# Tuning an antibody against a single-stranded DNA-binding protein

The starting design is an antibody Fv, made of a VH and a VL chain, that sits against strands and loops of a single-stranded DNA-binding protein from Thermoprotei.

Target: MGKEVKIKDLKPGMDNITVKVRVLEASKPKVIQTRKGSRVISEALVGDETGRTRMTLWGRKAGSIKAGEVIRLKKAFVTAFRGVAQLNIGKQGEIVRLDDSEVVASNKIPENSPKAETSRRPYKRMPFKKFGGKGGRRE

Starting design: VH: QVQLQQSGAELARPGASVKLSCKATGYTFTNYAMQWVKQRPGQGMEWIGAIDTYDGIIRYTQKFKGKATLTADKSSSTAFMQLRSLASEDSAVYYCARGGEHPFPTTIYYWGQGTTLTVSS VL: QAVVTQESALTTSPGETVTLTCRSSTGAVTTLNYANWVQEKPDHLFTGLIGGTSNRNPGVPARFSGSLIGDKAALTITGAQTEDEAIYFCALNYNKIWVFGGGTKLTVL

A model of the two together, with the target as the first chain:
Amino acid sequence: MGKEVKIKDLKPGMDNITVKVRVLEASKPKVIQTRKGSRVISEALVGDETGRTRMTLWGRKAGSIKAGEVIRLKKAFVTAFRGVAQLNIGKQGEIVRLDDSEVVASNKIPENSPKAETSRRPYKRMPFKKFGGKGGRRE
Amino acid sequence: QVQLQQSGAELARPGASVKLSCKATGYTFTNYAMQWVKQRPGQGMEWIGAIDTYDGIIRYTQKFKGKATLTADKSSSTAFMQLRSLASEDSAVYYCARGGEHPFPTTIYYWGQGTTLTVSS
Amino acid sequence: QAVVTQESALTTSPGETVTLTCRSSTGAVTTLNYANWVQEKPDHLFTGLIGGTSNRNPGVPARFSGSLIGDKAALTITGAQTEDEAIYFCALNYNKIWVFGGGTKLTVL
Repeated sequence: MGKEVKIKDLKPGMDNITVKVRVLEASKPKVIQTRKGSRVISEALVGDETGRTRMTLWGRKAGSIKAGEVIRLKKAFVTAFRGVAQLNIGKQGEIVRLDDSEVVASNKIPENSPKAETSRRPYKRMPFKKFGGKGGRRE
Repeated sequence: QVQLQQSGAELARPGASVKLSCKATGYTFTNYAMQWVKQRPGQGMEWIGAIDTYDGIIRYTQKFKGKATLTADKSSSTAFMQLRSLASEDSAVYYCARGGEHPFPTTIYYWGQGTTLTVSS
Repeated sequence: QAVVTQESALTTSPGETVTLTCRSSTGAVTTLNYANWVQEKPDHLFTGLIGGTSNRNPGVPARFSGSLIGDKAALTITGAQTEDEAIYFCALNYNKIWVFGGGTKLTVL
């Protein structure tokens, strides 16, 4: 359905994308505070044959994956975090388990992450709201 | 291939300072903290501290506060450790090691080859 | 302040299973100490084997496993090989500060 995107090609602002990845690490759920109140998230490191990046799992998705799994993410979106394009899967997203053979083994996943390319459109950044991406990014 | 290439051996006099380097290749430098470890024969391994290579935040073991200064240069993917007021007990092999990626700071998997520092009069 | 203690030396034979342990002076080792196991081979060659208690570094042989056993972190080598002769360091994390143990010299005869 949505275009399948490789990790190296992720850019902040992408929405409704499909990505096929191996889970390298996954955290337990935690509560964070955002402008709109408390939210539950978990975090993961995921990758394919082209690279790796962080992923945030929002709400009911939090804690739903574990290291070693091979998954397809549907309706994922991409934000910038610490200069890197990262994945997000939220309420409208879907996580589908796949066969182990569909993504390369963990030791073959490159250690590089896609840089956030935030300077592509410098003139149409108005009007403003608080920067931080979807889900109340913090640092 | 993750590689950490450290600068060459150093010979220094007491009271001097030295600056050791650790060049990282094969990964996104700002995703991982850089850690520094001291090894002396018979004294095992001592963790000196770590620097977050994205924002420059540093943690030290108390013993090394004031002795070591950690920095990182994003543009060259190089971490540095300066040791000041050198004394004979600073003679050791110093390693850089890549920390875990935020938020997973739980690994010390990849090590540099070490830099030998000799402090002699 | 914390002291991390390891066996100073252990001897095993090829094909045997050997377990190295890592004790904390502050109490039981838990997953919040993120135990790491690092191998030192001759000429200061360091390789991280295990991190976060039980996660194997990709590319490390499957005979190496990490766990908690009782109050200690443990590195188990199942079917030791002659090339496993090395010094093995444990590191424990205490609120973002790492402390290394004294290392275990493993001899494989």

VH makes most of the contacts. Its CDR-H2 loop meets target R82 with D52, Y54 and D55. In CDR-H3, F104 rests on the target's strands, while R98 and E101 form salt bridges with target E111 and R54, respectively. CDR-H1 lies along target E111 and S113, and VL P58 touches target N107.

Numbering runs sequentially along each chain, and each step is compared with the best design so far, called the reference. However plausible they look, the structures and binding effects here are all computed, not measured.

Step 1. The first mutation is Y to V at position 54 of VH, where the tyrosine lies against target R82. The modelled interaction gets much weaker, and the variant cannot be placed reliably on the target. An aromatic ring offers arginine a broad, electron-rich face, which valine probably cannot replace.

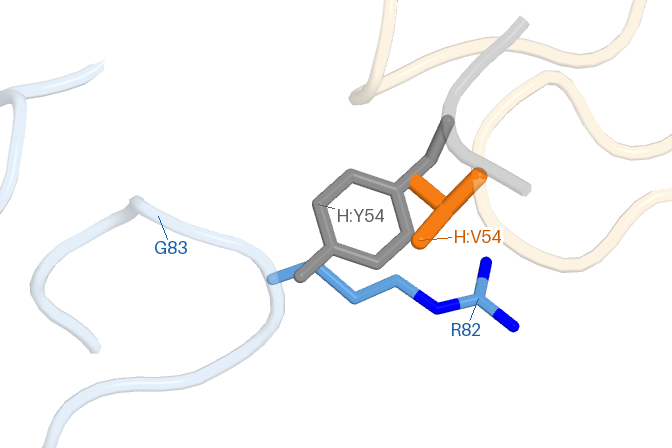
VH Y54V beside target R82 and G83, with the old side chain in gray, the new one in orange and target residues in blue. These views use one predicted model apiece and draw its polar contacts as dashes; a bond that most other predictions lack is treated as absent in the text.

Step 2. VH takes F to W at position 104, whose ring covers target E25, A26, S27, E43 and A44. This variant scores far below the reference. Its binding position is uncertain, but the larger indole may fit poorly on a patch that accommodates phenylalanine.

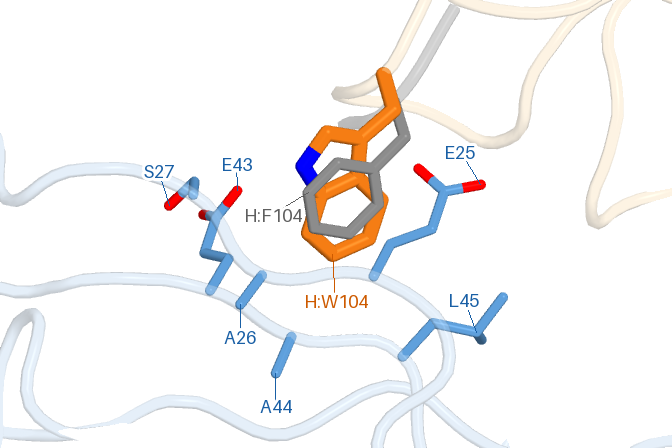
VH F104W with target E25 to S27 and E43 to L45.

Step 3. Two VH mutations come together: Y to L at position 32, which hydrogen-bonds to target E111, and F to I at position 104, on the strand patch. The pair is strongly disfavored by the calculation, and no dependable complex emerges. Both mutations trade a flat ring for a branched side chain, and their effects cannot be separated here.

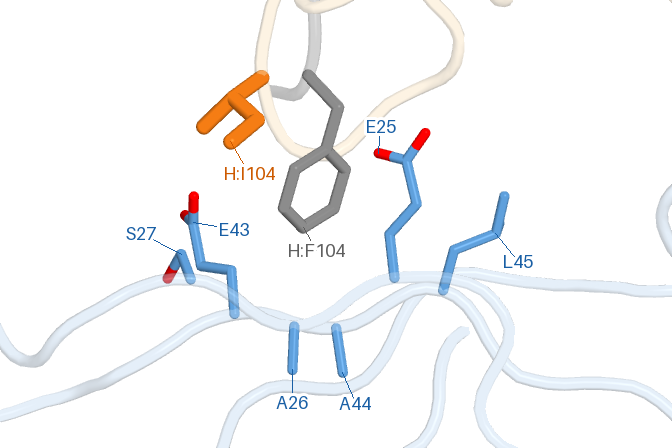
VH F104I with target E25 to S27 and E43 to L45.

Step 4. Next is F to G at position 104 of VH, the residue lying over target A26 and A44. The variant is predicted to bind far worse and has no well-defined placement. Glycine presumably leaves the patch uncovered and may also loosen CDR-H3.

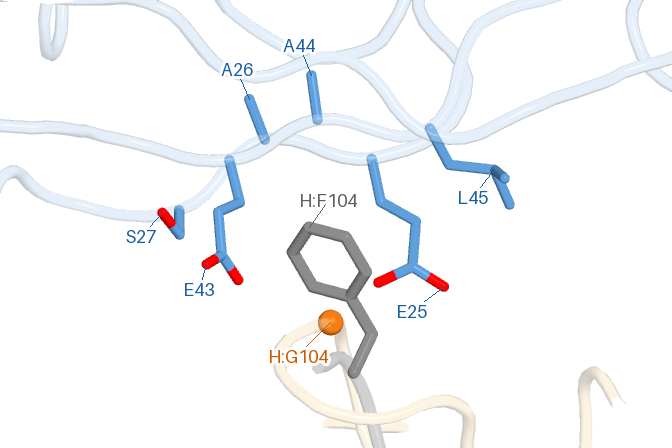
VH F104G laid onto the earlier design's pose, with target E25 to S27 and E43 to L45.

Step 5. The mutation is N to R at position 31 of VH, where asparagine hydrogen-bonds to target S113. It is predicted to weaken binding. The resulting geometry is unclear, though a long, charged arginine may be a poor substitute in a short-range polar contact.

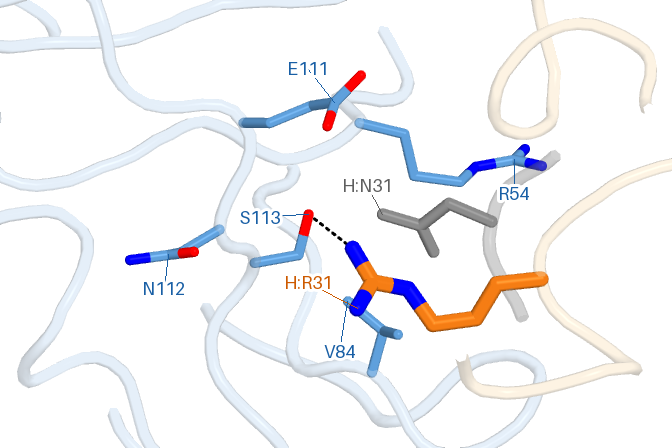
VH N31R with target R54, V84 and E111 to S113.

Step 6. VH receives Y to S at position 54, replacing the ring beside target R82. The result scores far below the reference, with no trustworthy arrangement of the partners. Serine has a hydroxyl too, so tyrosine's ring or reach seems to be what counts.

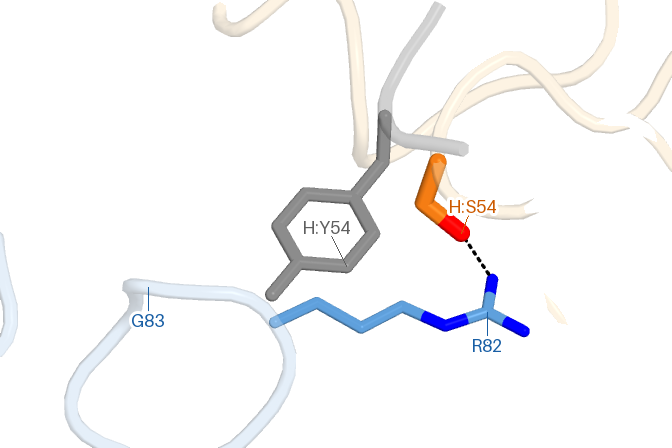
VH Y54S with target R82 and G83.

Step 7. In VL, the mutation is L to F at position 32, a CDR-L1 residue with no consistent target contact. The modelled interaction gets much stronger, and this design becomes the reference. The new ring leans on target K28, plausibly using the lysine's hydrocarbon stem to give VL another foothold. Contacts shift elsewhere too: VH E101 hydrogen-bonds to target S113, VH H102 meets target R82, and VH T106 meets target E25. Meanwhile VH V2 and Y27 leave target E111, and VH T28 loses its bond to the backbone of target S113.

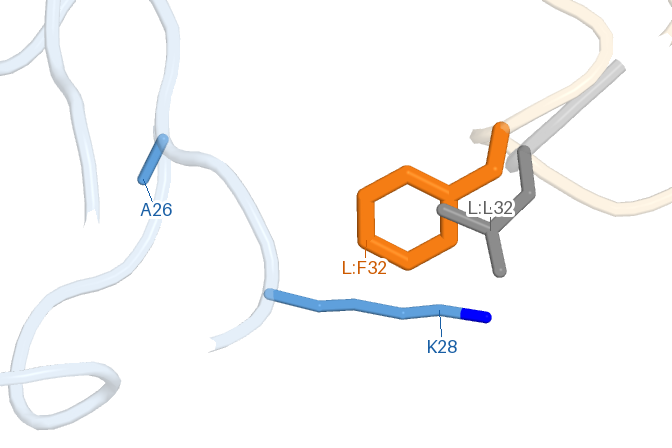
VL L32F with target A26 and K28, the old binder laid onto the new pose.

Step 8. With VL F32 carried forward, VH takes Y to L at position 54, next to target R82. The calculation strongly disfavors it and settles on no clear binding position. Leucine is sizeable and hydrophobic, which suggests that nonpolar bulk alone cannot stand in for the tyrosine.

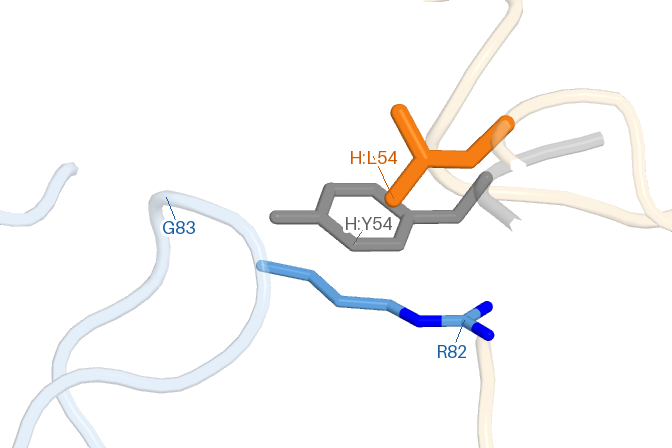
VH Y54L with target R82 and G83.

Step 9. This step makes Y to P at position 32 of VH, a hydrogen-bond partner of target E111. The variant is predicted to bind much worse, and its placement is unreliable. Proline removes both ring and hydroxyl, and may also distort CDR-H1.

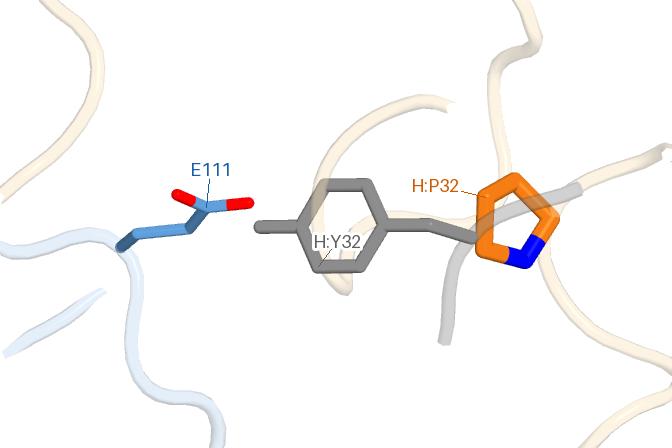
VH Y32P with target E111.

Step 10. The same VH tyrosine, bonded to target E111, changes again: Y to G at position 32. The modelled interaction gets far weaker, leaving no convincing complex. Flexible glycine shares the outcome of rigid proline, which points toward the missing tyrosine side chain as the cause.

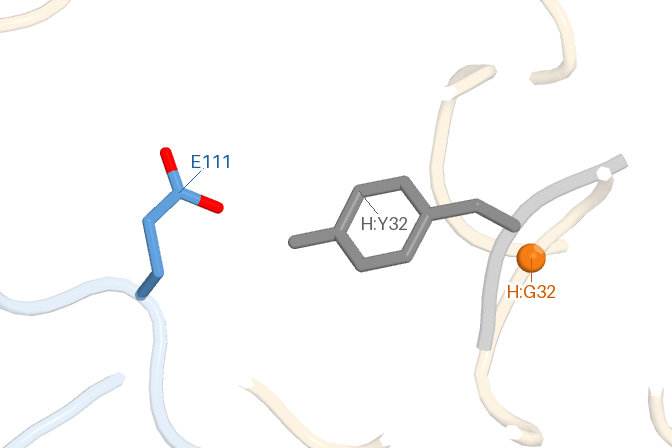
VH Y32G with target E111.

Step 11. VH now takes Y to V at position 32, again opposite target E111. It scores far below the reference, with the binding geometry unresolved. A compact hydrophobic group apparently cannot supply tyrosine's combination of shape, reach and polarity.

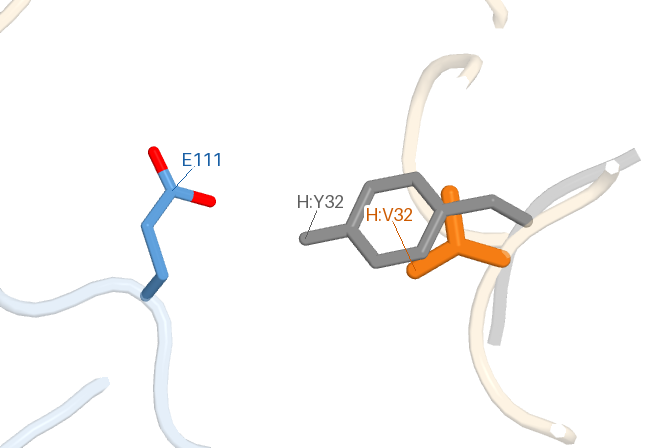
VH Y32V with target E111.

Step 12. The mutation is D to Q at position 55 of VH, where aspartate forms a salt bridge with target R82. It is predicted to weaken binding greatly. The neutral glutamine only grazes that arginine, so the negative charge probably matters even with VH D52 still nearby.

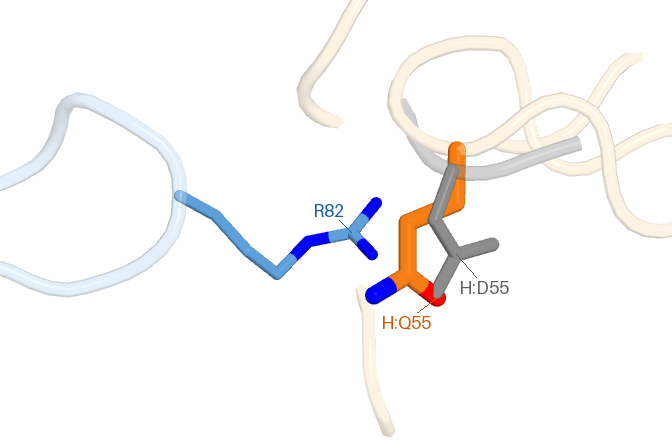
VH D55Q with target R82.

Step 13. VH takes both E to F at position 101 and T to G at position 106. In the reference, the glutamate touches target L45 and R52 and hydrogen-bonds to target S113, while the threonine rests against target E25. The pair is favored by the calculation and joins the reference. VH F101 lies against target L45 and S113, VH G106 makes only faint contact with target E25, and VL P58 picks up contact with target N107. A nonpolar ring likely suits the target leucine better than a carboxylate does, but neither mutation can be credited alone.

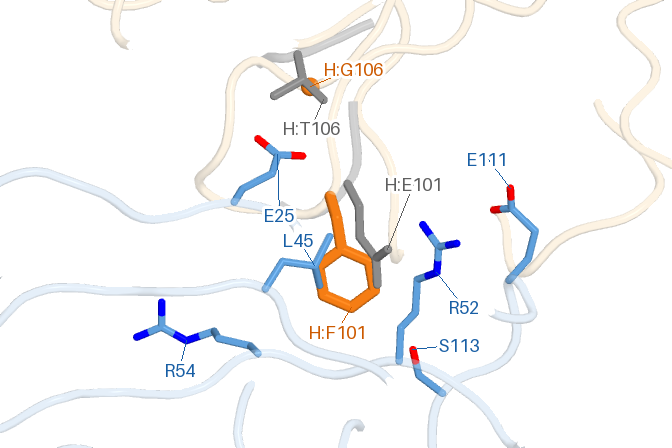
VH E101F and T106G with target E25, L45, R52, R54, E111 and S113.

Step 14. Next comes Y to R at position 54 of VH, the ring against target R82. The variant is predicted to bind far worse. The new arginine still touches target R82 and hydrogen-bonds to its backbone, but brings like charges close together. Repulsion may add to the cost of losing the ring, a loss shared by the valine, serine and leucine variants.

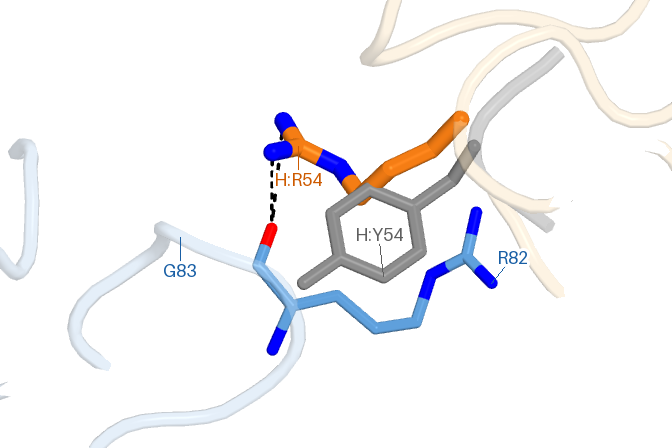
VH Y54R with target R82 and G83.

Step 15. F to W at position 104 of VH is tried in the current reference, where phenylalanine contacts target E25, A26, E43, A44 and L45. The modelled interaction gets much weaker. Tryptophan stays on the patch but misses target A26, while VH P103 parts from target E43 and VL P58 from target N107. The bigger ring probably nudges the surrounding interface out of place.

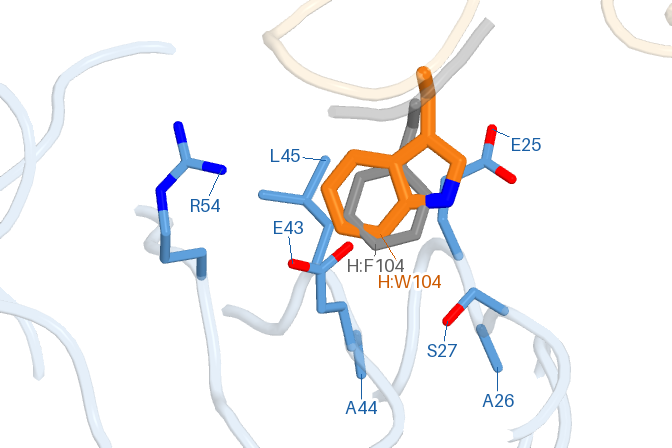
VH F104W with target E25 to S27, E43 to L45 and R54.

Step 16. VH receives T to S at position 107, a residue without a lasting target contact. The variant scores about level with the reference and is not kept. Serine makes no lasting contact either, so the missing methyl group likely matters little.

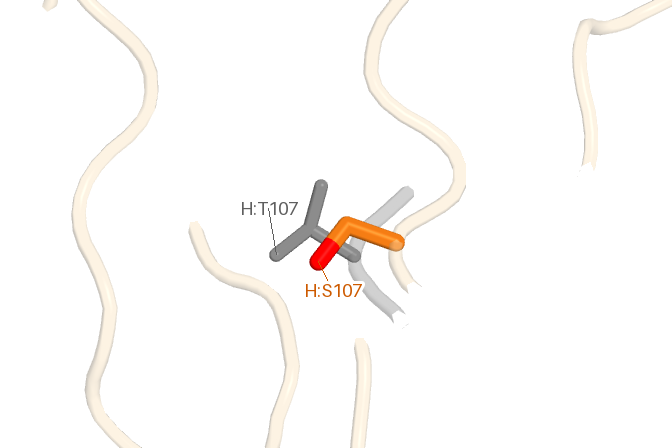
VH T107S, with no target residue close enough to draw.

Step 17. The mutation is P to T at position 103 of VH, where proline sits against target E43. It is predicted to strengthen binding and is kept. Threonine itself only brushes target E43, R54 and R82, so its own contacts do not explain the gain. However, VH F101 and H102 now reach target V84, and VH H102 hydrogen-bonds to target R54. Removing proline's backbone constraint may let these neighbors settle closer, although VH Y32 loses its bond to target E111 and VH F104 its contact with target A26.

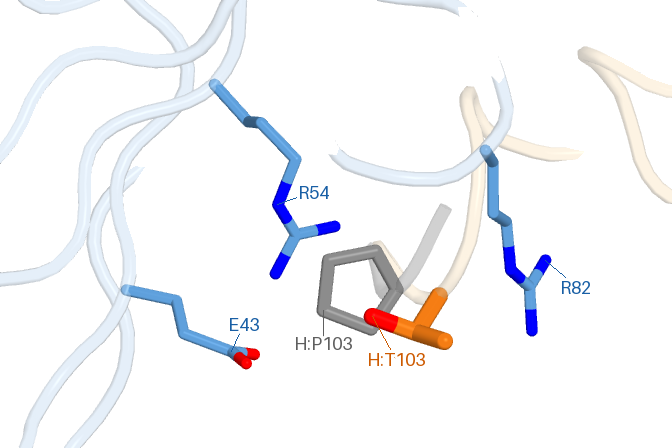
VH P103T with target E43, R54 and R82.

The best design overall is the one from step 17, which is predicted to bind far better than the start. It carries VL F32 together with VH F101, T103 and G106.

Final design: VH: QVQLQQSGAELARPGASVKLSCKATGYTFTNYAMQWVKQRPGQGMEWIGAIDTYDGIIRYTQKFKGKATLTADKSSSTAFMQLRSLASEDSAVYYCARGGFHTFPGTIYYWGQGTTLTVSS VL: QAVVTQESALTTSPGETVTLTCRSSTGAVTTFNYANWVQEKPDHLFTGLIGGTSNRNPGVPARFSGSLIGDKAALTITGAQTEDEAIYFCALNYNKIWVFGGGTKLTVL

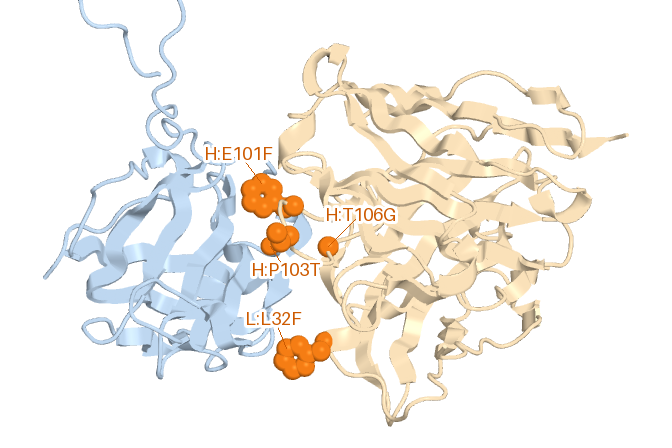
The whole final complex, with the target in pale blue, the binder in pale orange and side chains that differ from the start as orange spheres.

What does this target want from a binder? Around target R82, the predictions favor acidic side chains at VH 52 and 55, with tyrosine at VH 54. On the strand patch around target A44, they favor phenylalanine at VH 104 over both tryptophan and glycine. Nearby, VH F101 covers target L45 and V84, VH H102 bonds to target R54, and VH R98 pairs with target E111. Threonine is preferred to proline at VH 103, and the backbone of VH G106 bonds to target E25.

In VL, the predictions favor an aromatic ring at position 32, against target S27 and K28. The final model extends this edge with VL Y34 at target E25 and A26, VL N55 at target L24 and S106, and VL P58 at target N107.

The calculations argue against nonaromatic replacements at VH 54, removing the charge at VH 55, and arginine at VH 31. They also favor keeping tyrosine at VH 32, although its hydrogen bond, absent from the final model, may not be the whole reason.